The target is DNA-protecting protein DprA from Gammaproteobacteria.

Target sequence: MHKTDIHYWLALKLIPRLAVHKKLALVKKFGLETLFEQPSVLTSSHGLSVKQLSRFHQPDWQKVQQIIDTSKNCSSEIIGYNHSAYPKLLKQIYDPPLVLFAQGNTQLLNQAQLGIVGSRNATESGREQACVFAQGMAQSHIVVTSGLALGIDAAAHKGALTYDASTIAVVATGLDSIYPARHNPLAKQILAQQGLLISEFVPGTPARAGHFPKRNRIISGMSQGVLVVEATLKSGSLITARCALEQNRDVFAVPNSIYNEQAKGCHWLIKQGAKLVEDCADILEELNLDENSSLHLKQERQEQLNSQLIQNKEEDKIIPQKDLCNDALLASVGFEVTPVDRVVSRSKLPIEEVLTRLTVLELSGLVSAVPGGYLRVK

Starting minibinder sequence: MSRFEPGSRADRLKQEVLAVLTPEQREAFLKFDDESDDEEFSDEEFVYYALLAVLFGDIDSDDY

The two are predicted to dock like this:
């Protein structure tokens, strides 16, 4: 009958082509309900297109209600950013989802988690290792979180399920369908064992380019750390590791033969500062599961990180010239670890452009993604 | 059928990205852009996540 918070979060989600962190900045400045009940507070000076402004004035409430009804029909809960079940660790990333669609046991969202990811073309040995690590995490009451993909993801989920433990799958489609389709039975088993399927994407969303990398930030963002079991240098699981590094989460990697192509991504991560792990004890050491001692240490690091909050306030960027733009961004990255928010403030570019340009510079061998940010290597 | 307004900031960023991609990667990026009407991303977000998808191949290895 009346609009609830979830109606407003969905209306905000449906504002087209506006980045999540910009949407959250508007909520912080004006309040969520105000954006839609008093949209005249918004002007073109807030960096909004004519289409975006009109959507605040005339939200697609019919579509919002359709999303709500469709979610109920597939037993999906909609968890808005301020909902008590929303994962607290996920709020710390620079672009936390406005909503999460969830099927299953949402109590898992705020439990300690380890992302276990890796190659979709994993070796039998790699799948066995993923299973053993997942079993060990489950035995230690650490929730195994992965992406429901082929190979390592699936092995990690199955490992947790072996001990009647719960696991979380973070997916890149609407929850009305399972991708890959062959994992429909795995998804059902996850739910049957008090697990959870979550997605940032509305029902009906198919697999699309770019959705899988965007999903990976949620795997790392909900987790205290990420374990990469097998990866080539081209593996999508390296995106999850990159997200974890940027989010200042632990990154673990399993060593293997230098002749194994599926080990090269893990070796690369280890060379970049990821912890080489041989068993679950190596991981548990770093997660600091003794709440008294690890809480004090993590609070000290969190206070330090909070003072470096990333803020992208520049809508009117000076567009760098070809070589000068790359040179200017490169100058914004120090030979010591430089957090992305510091690169953003130094370059005065939007964060998405900074991330894109840093990726290009990394391809050129000029910078490297490391824990806490980026490092100039040339 | 590019989603980008010619000459926009996002379009210029796209052109810089295309300049450093291999021919195979460029073709894949342009295919994503050509068929995109994805409202979930800002234009700059699209460039970033499309770049990552092309570099790491997340979308291409799913169903063998």
């Amino acid at each position: 009958m009346h609009k609830t918070d979830i109606h407003y979060w969905l209306a905000l989600k449906l504002i087209p082509r506006l980045a999540v962190h910009k949407k959250l900045a508007l909520v912080k400045k004006f309040g969520l309900e105000t954006l839609f009940e008093q949209p005249s507070v918004l002007t073109s000076s807030h960096g909004l297109s004519v289409k975006q402004l009109s959507r605040f004035h005339q939200p697609d409430w019919q579509k919002v209600q359709q999303i709500i009804d469709t979610s109920k029909n597939c037993s999906s809960e909609i968890i808005g950013y301020n909902h008590s079940a929303y994962p607290k660790l996920l709020k710390q990333i620079y672009d936390p989802p406005l909503v999460l669609f969830a099927q299953g046991n949402t109590q898992l969202l705020n439990q300690a988690q380890l992302g276990i990811v890796g190659s979709r073309n994993a070796t039998e040995s790699g799948r066995e290792q993923a299973c053993v690590f997942a079993q060990g995490m489950a035995q230690s009451h650490i929730v195994v979180t992965s992406g429901l993909a082929l190979g390592i993801d699936a092995a990690a989920h199955k490992g947790a399920l072996t001990y009647d433990a719960s696991t979380i799958a973070v997916v890149a489609t609407g929850l009305d369908s399972i991708y890959p389709a062959r994992h429909n039975p795995l998804a059902k088993q996850i739910l049957a064992q008090q697990g959870l399927l979550i997605s940032e994407f509305v029902p009906g969303t198919p697999a699309r380019a770019g959705h899988f990398p965007k999903r990976n930030r949620i795997i790392s963002g909900m987790s205290q750390g990420v374990l990469v079991v097998e990866a080539t240098l081209k593996s999508g699981s390296l995106i999850t590791a990159r997200c974890a590094l940027e989010q200042n989460r632990d990154v673990f990697a399993v060593p293997n033969s230098i002749y194994n192509e599926q080990a090269k991504g893990c070796h690369w991560l280890i060379k970049q500062g990821a912890k080489l792990v041989e068993d679950c004890a190596d991981i548990l050491e770093e997660l600091n599961l003794d709440e008294n001692s690890s809480l004090h240490l993590k609070q000290e690091r969190q206070e330090q990180l909070n003072s470096q909050l990333i803020q992208n306030k520049e809508e009117d960027k000076i567009i760098p010239q070809k070589d000068l733009c790359n040179d200017a961004l490169l100058a914004s990255v120090g030979f010591e670890v430089t957090p992305v928010d510091r690169v953003v403030s130094r370059s005065k570019l939007p964060i998405e452009e900074v991330l894109t340009r840093l990726t290009v510079l990394e391809l050129s061998g000029l910078v490297s993604a490391v824990p806490g940010g980026y490092l100039r290597v040339k | 059928m590019s989603r980008f307004e010619p000459g926009s900031r996002a379009d210029r960023l796209k052109q810089e990205v295309l300049a450093v991609l291999t021919p195979e990667q460029r073709e894949a990026f342009l295919k994503f852009d050509d068929e995109s009407d994805d409202e979930e991303f800002s234009d700059e977000e699209f460039v970033y996540y499309a770049l990552l998808a092309v570099l790491f191949g997340d979308i291409d290895s799913d169903d063998y």

All structures and binding outcomes here are computed, and none has been checked by experiment.

In the binder, Y49 lies against the target's P213 and K214, and F56 against its K234, S235, L238 and I239. Does Y49N/F56Y strengthen or weaken the complex? It is predicted to do neither, so the starting design remains the incumbent, the best so far. N49 only grazes the target, while Y56 keeps target L238 and I239 and hydrogen-bonds to R242. A loss and a gain may be cancelling.

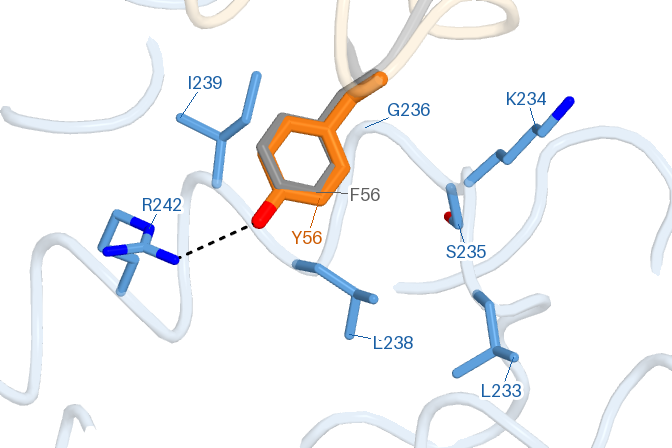
F56Y near target L238, I239 and R242, with the old side chain gray, the new one orange and target residues blue. Throughout, dashed lines are the polar contacts of just the one model drawn; the description keeps to bonds found in a majority of the models.

Binder L13, in helix 1, rests on target E353, T356 and R357, while binder D43 forms a salt bridge with target R17. What's the verdict on L13N/D43Q? Unfavourable, with weaker predicted binding, so the incumbent stays. N13 reaches only E353, and Q43 hardly meets R17. Losing nonpolar contact, a charge pair or both is the likely cost.

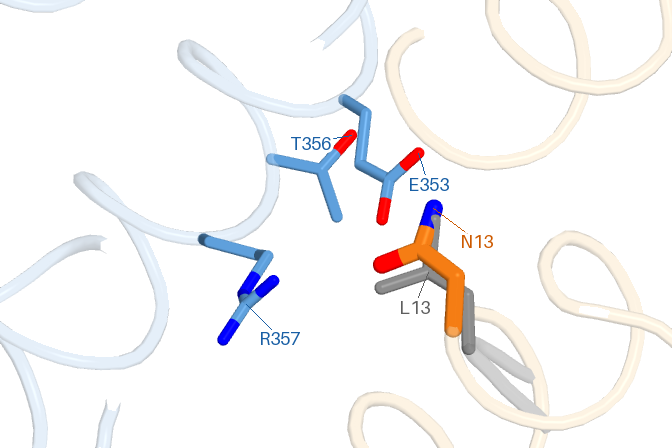
L13N beside target E353, T356 and R357.

In binder helix 3, E45 touches target A19 and the similarly charged E352, while A53 just brushes target G210 and P213. Is E45Y/A53F a gain, a loss or a wash? A predicted gain, and this mutant becomes the incumbent. The binder shifts, setting Y45 against target D95 and E352, and F53 against target A209 and P213. Reduced repulsion and fuller packing could each contribute.

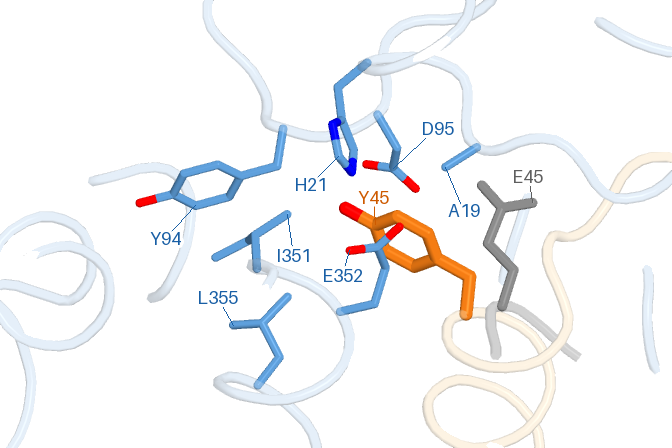
E45Y among target A19, D95 and E352.

Binder E16 pairs with target R357 and hydrogen-bonds to N326. The binder's loop residue E40 bridges to target K13 and K214. Would E16M/E40Y make the binder better? Probably not; it looks worse in the model and is set aside. M16 still touches R357 and Y40 finds target L14, but these neutral side chains apparently cannot make up for the salt bridges.

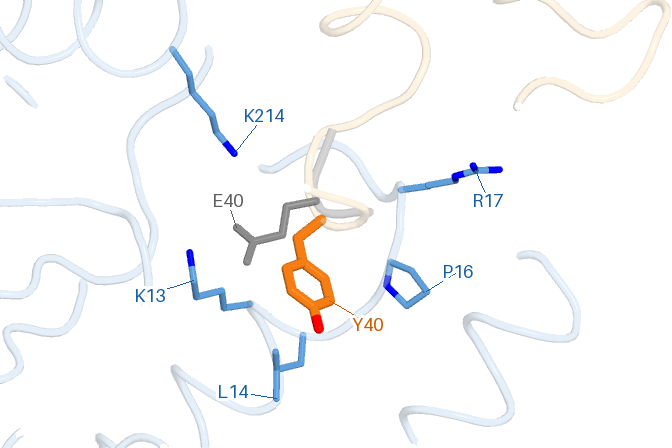
E40Y near target K13, L14 and K214.

Binder loop residue S42 touches target A19. At the binder's tail, Y64 contacts target Y179, R208, A209 and F212, with a backbone hydrogen bond to R120. Does S42D/Y64F push affinity up or down? Down, by prediction, so neither mutation is kept. D42 adds contact with target R17 and L18, but F64 retains only A209 and F212. The hydroxyl may help seat the tail, though its effect is not isolated.

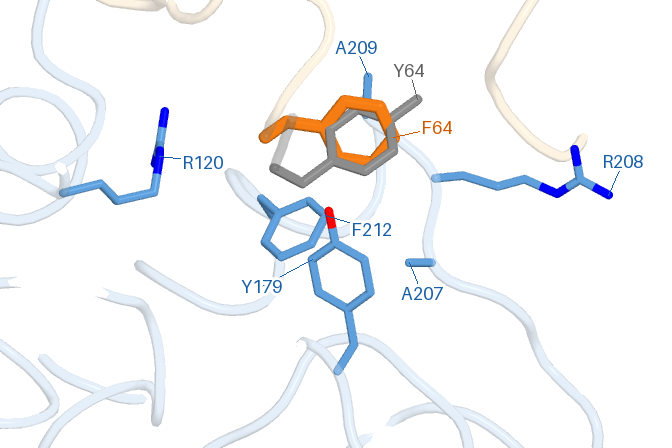
Y64F with target R120, Y179, A209 and F212.

Binder E39 holds target R17 through both backbone and charge, and binder Y48 hydrogen-bonds to target E246 while touching L355 and T356. Does E39D/Y48R strengthen or weaken the complex? Neither, in the model, and the incumbent stands. D39 preserves both links to R17, while R48 forms a salt bridge with E246 and stays against L355. Each replacement seems to do much the same job as before.

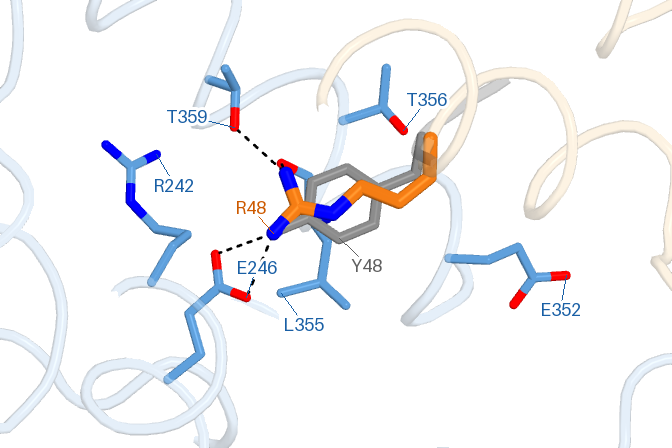
Y48R beside target E246, L355 and T356.

Binder L52 sits on target I239, and the binder's tail residue D63 hydrogen-bonds to target Y179 and, through its backbone, R120. What's the verdict on L52F/D63R? Unfavourable: computed binding weakens, and the mutant is dropped. F52 extends to target R242 and C243, while R63 trades the Y179 bond for contact with target A209 and F212. Binder F56 loses its hold on target S235, L238 and I239, which may outweigh the additions.

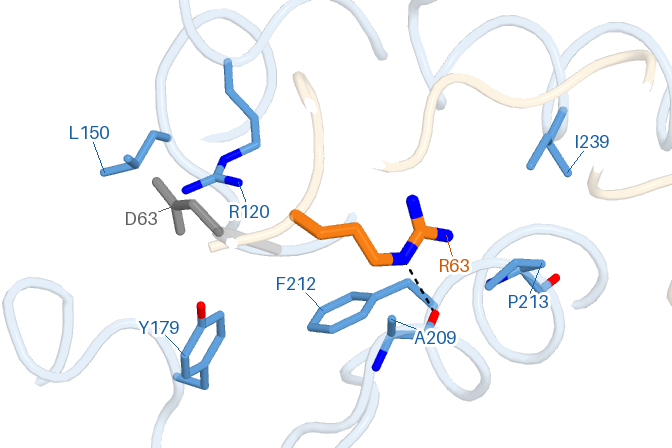
D63R near target R120, Y179, A209 and F212.

Along binder helix 3, L52 meets target I239 and L55 meets target L363. Quick check on L52W/L55R: gain, loss or wash? A predicted wash, leaving the incumbent in place. W52 adds contact with target R242, and R55 pairs with target E362 but also approaches the positive R242. Attraction and repulsion may balance, and bulk at binder position 52 seems tolerable here.

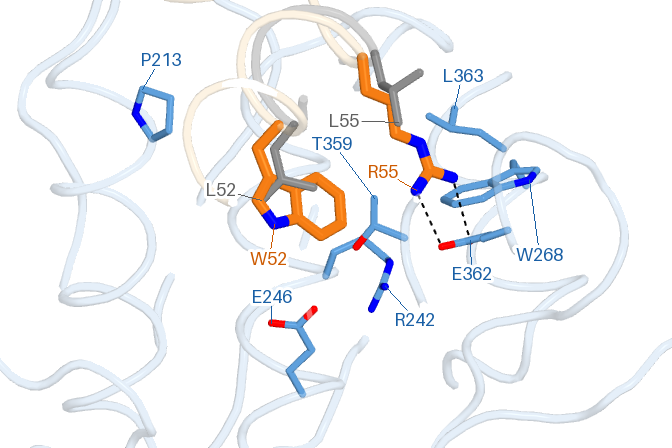
L52W/L55R with target R242, E362 and L363.

Binder R3 lies against target R17, bonded through its backbone despite their like charges, while binder Y48 engages target E246, L355 and T356. Would R3W/Y48R make the binder better? Probably not; predicted binding looks unchanged, and the incumbent stays. W3 keeps the backbone bond without the repulsion. R48 pairs with E246 and hydrogen-bonds to target L355 and T359, but sits near the positive R242. Binder E39 also lets go of R17, perhaps offsetting the gains.

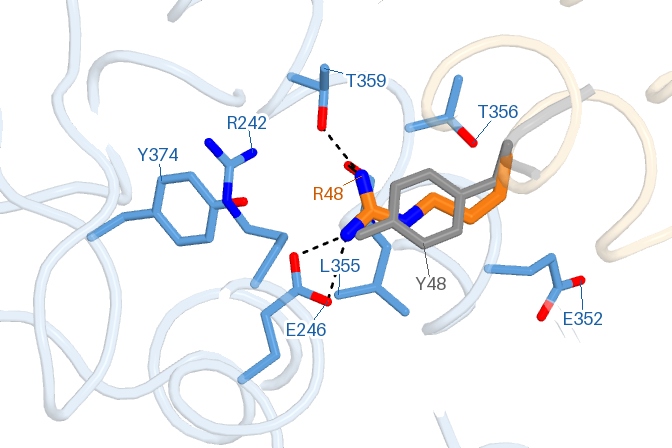
Y48R among target R242, E246, L355 and T359.

Binder loop residue F41 leans on target K214. Binder F56 nestles against target L238, I239 and W268, sharing a backbone bond with S235. Does F41W/F56Y move affinity up or down? Neither direction, the model suggests, so the mutant is not adopted. Both rings keep their partners, and Y56 adds a backbone bond to target G236. These aromatic exchanges appear to preserve the fit.

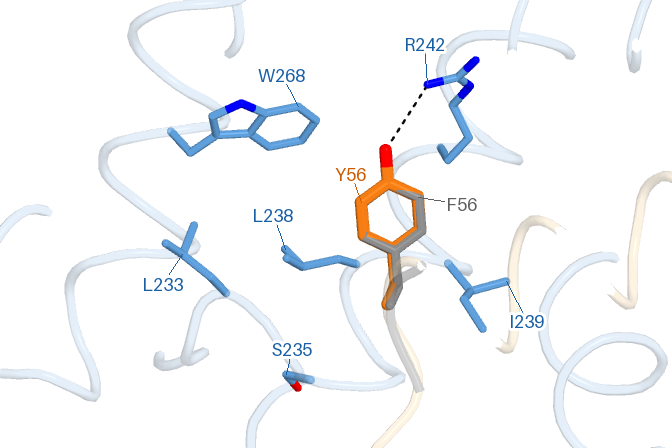
F56Y beside target S235, L238, I239 and W268.

In the binder's acidic loop, E39 pairs with target R17, and E40 with target K13 and K214. Does E39A/E40K strengthen or weaken the complex? It is predicted to weaken it, and the incumbent holds. A39 touches target H211 and bonds to K214 through its backbone, but those salt bridges are gone and K40 sits near R17. This positive surface probably suits acidic partners better.

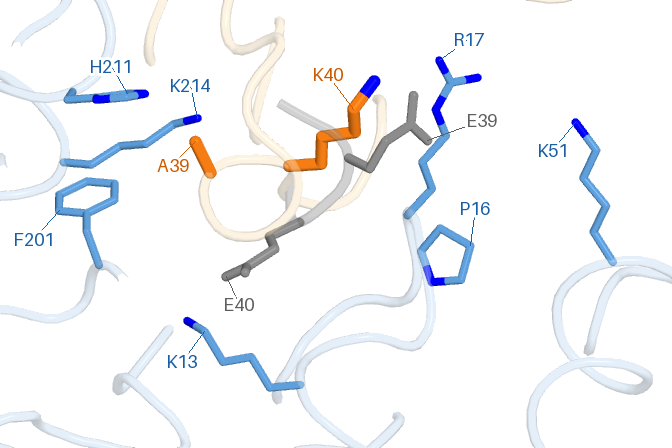
E39A/E40K near target K13, R17, H211 and K214.

Binder F56 covers target L238, I239 and W268, while binder D63 bonds to target R120 and Y179. What's the verdict on F56D/D63T? Unfavourable, with weaker modelled binding, so both mutations are discarded. D56 bonds to the backbone of target G236 and keeps I239 but loses L238 and W268, and T63 makes only faint contact. A small acid on a nonpolar patch and a loosened tail are both plausible causes.

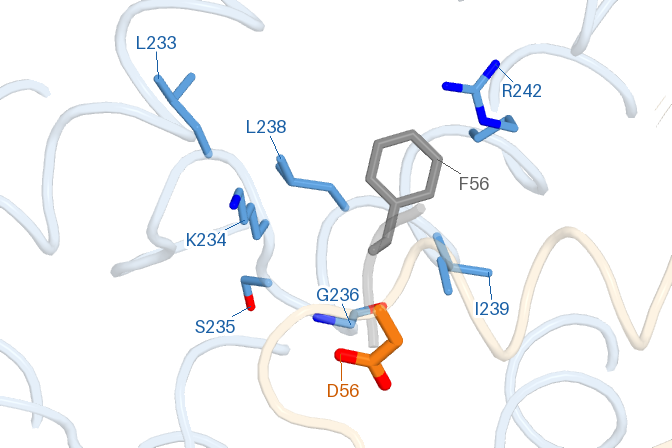
F56D with target G236, L238 and I239.

Binder F32, in helix 2, touches target G210, and binder L55 touches target L363. Is F32L/L55R a gain, a loss or a wash? A computed gain, making this the new incumbent. L32 now meets target A209, and R55 stays on L363. These contacts do little to explain the result, though binder Y49 also settles against target K214 and R217, which may help.

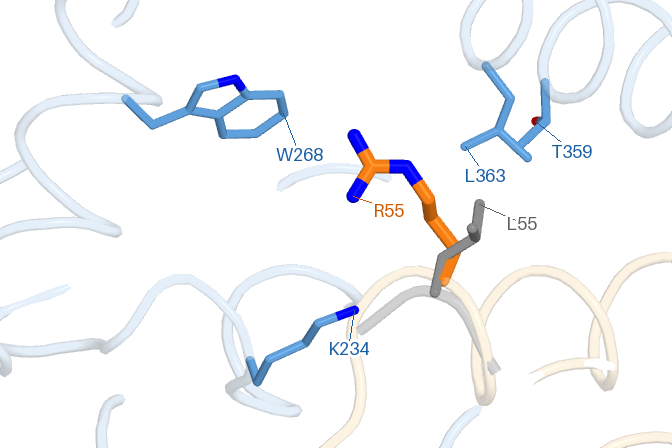
L55R near target T359 and L363.

Binder F41 rests on target K214, and binder Y45 on target A19, D95 and E352. Would F41T/Y45E make the binder better? Probably, yes: predicted binding improves, and both mutations are carried forward. T41 hydrogen-bonds to K214, and the restored E45 bonds to the backbone of target V20 despite the nearby negative D95. Binder E40 and S42 gain contacts with target R17, suggesting a better-seated loop. Tyrosine at binder position 45 appears dispensable in this setting.

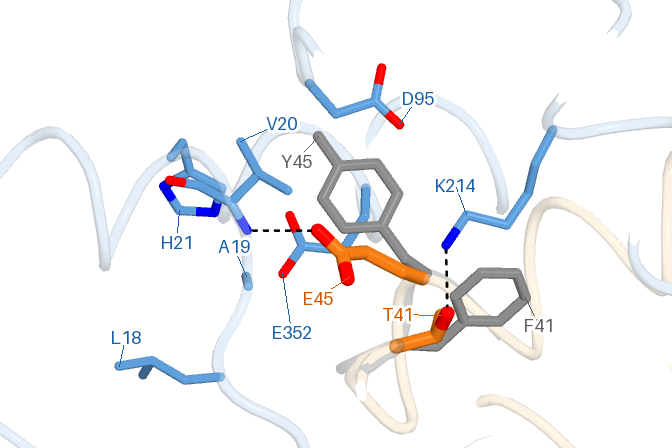
F41T/Y45E among target A19, V20, D95 and K214.

Binder E44 touches the similarly charged target E352, and binder F56 lies against target L238, I239, R242 and W268. Does E44H/F56E push affinity up or down? Down, as modelled, so the incumbent remains. H44 contacts target E352 and E353, while E56 pairs with R242 but gives up I239 and W268. As with F56D, lost aromatic packing is a likely cause, although neither mutation is tested alone.

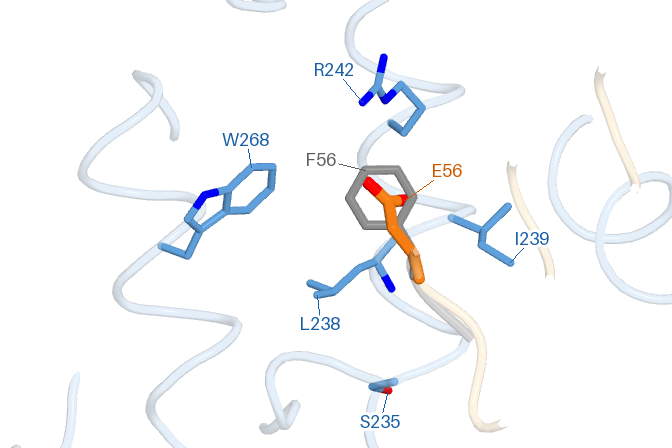
F56E beside target L238, I239, R242 and W268.

The best design overall carries F32L/F41T/A53F/L55R. It is predicted to bind far better than the start, with a confidently modelled interface.

Final sequence: MSRFEPGSRADRLKQEVLAVLTPEQREAFLKLDDESDDEETSDEEFVYYALLFVRFGDIDSDDY

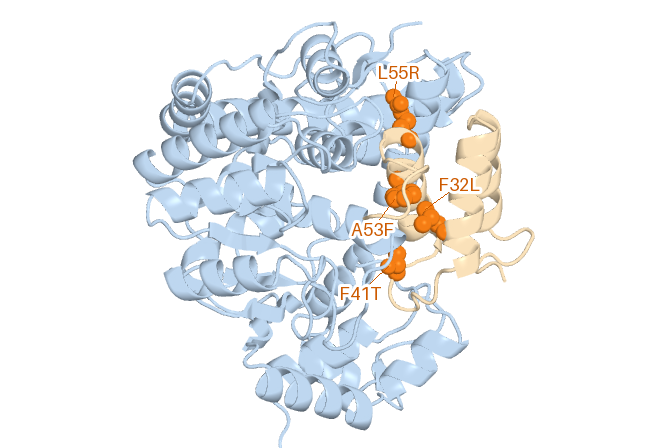
The whole final complex, with the target pale blue, the binder pale orange and the side chains of F32L/F41T/A53F/L55R as orange spheres.

The predictions favour acidic binder residues facing the target's positive ones: E16 for R357, E39 and D43 for R17, and E40 for K13. They also favour nonpolar binder side chains on the target's helices: L13 at T356, L52 at I239, F53 at A209 and P213, and phenylalanine or tyrosine at 56 over L238, I239 and W268. Binder position 48 accepts tyrosine or arginine to engage target E246, and the tail fares best with D63 and Y64 near target R120 and Y179. Binder L32, T41 and R55 belong to the favoured combination, though paired mutations leave individual credit uncertain throughout.

The models argue against stripping the binder's salt-bridging acids, making position 13 small and polar, putting an acid at 56 or loosening the tail. New contacts appear to help little when they displace established ones.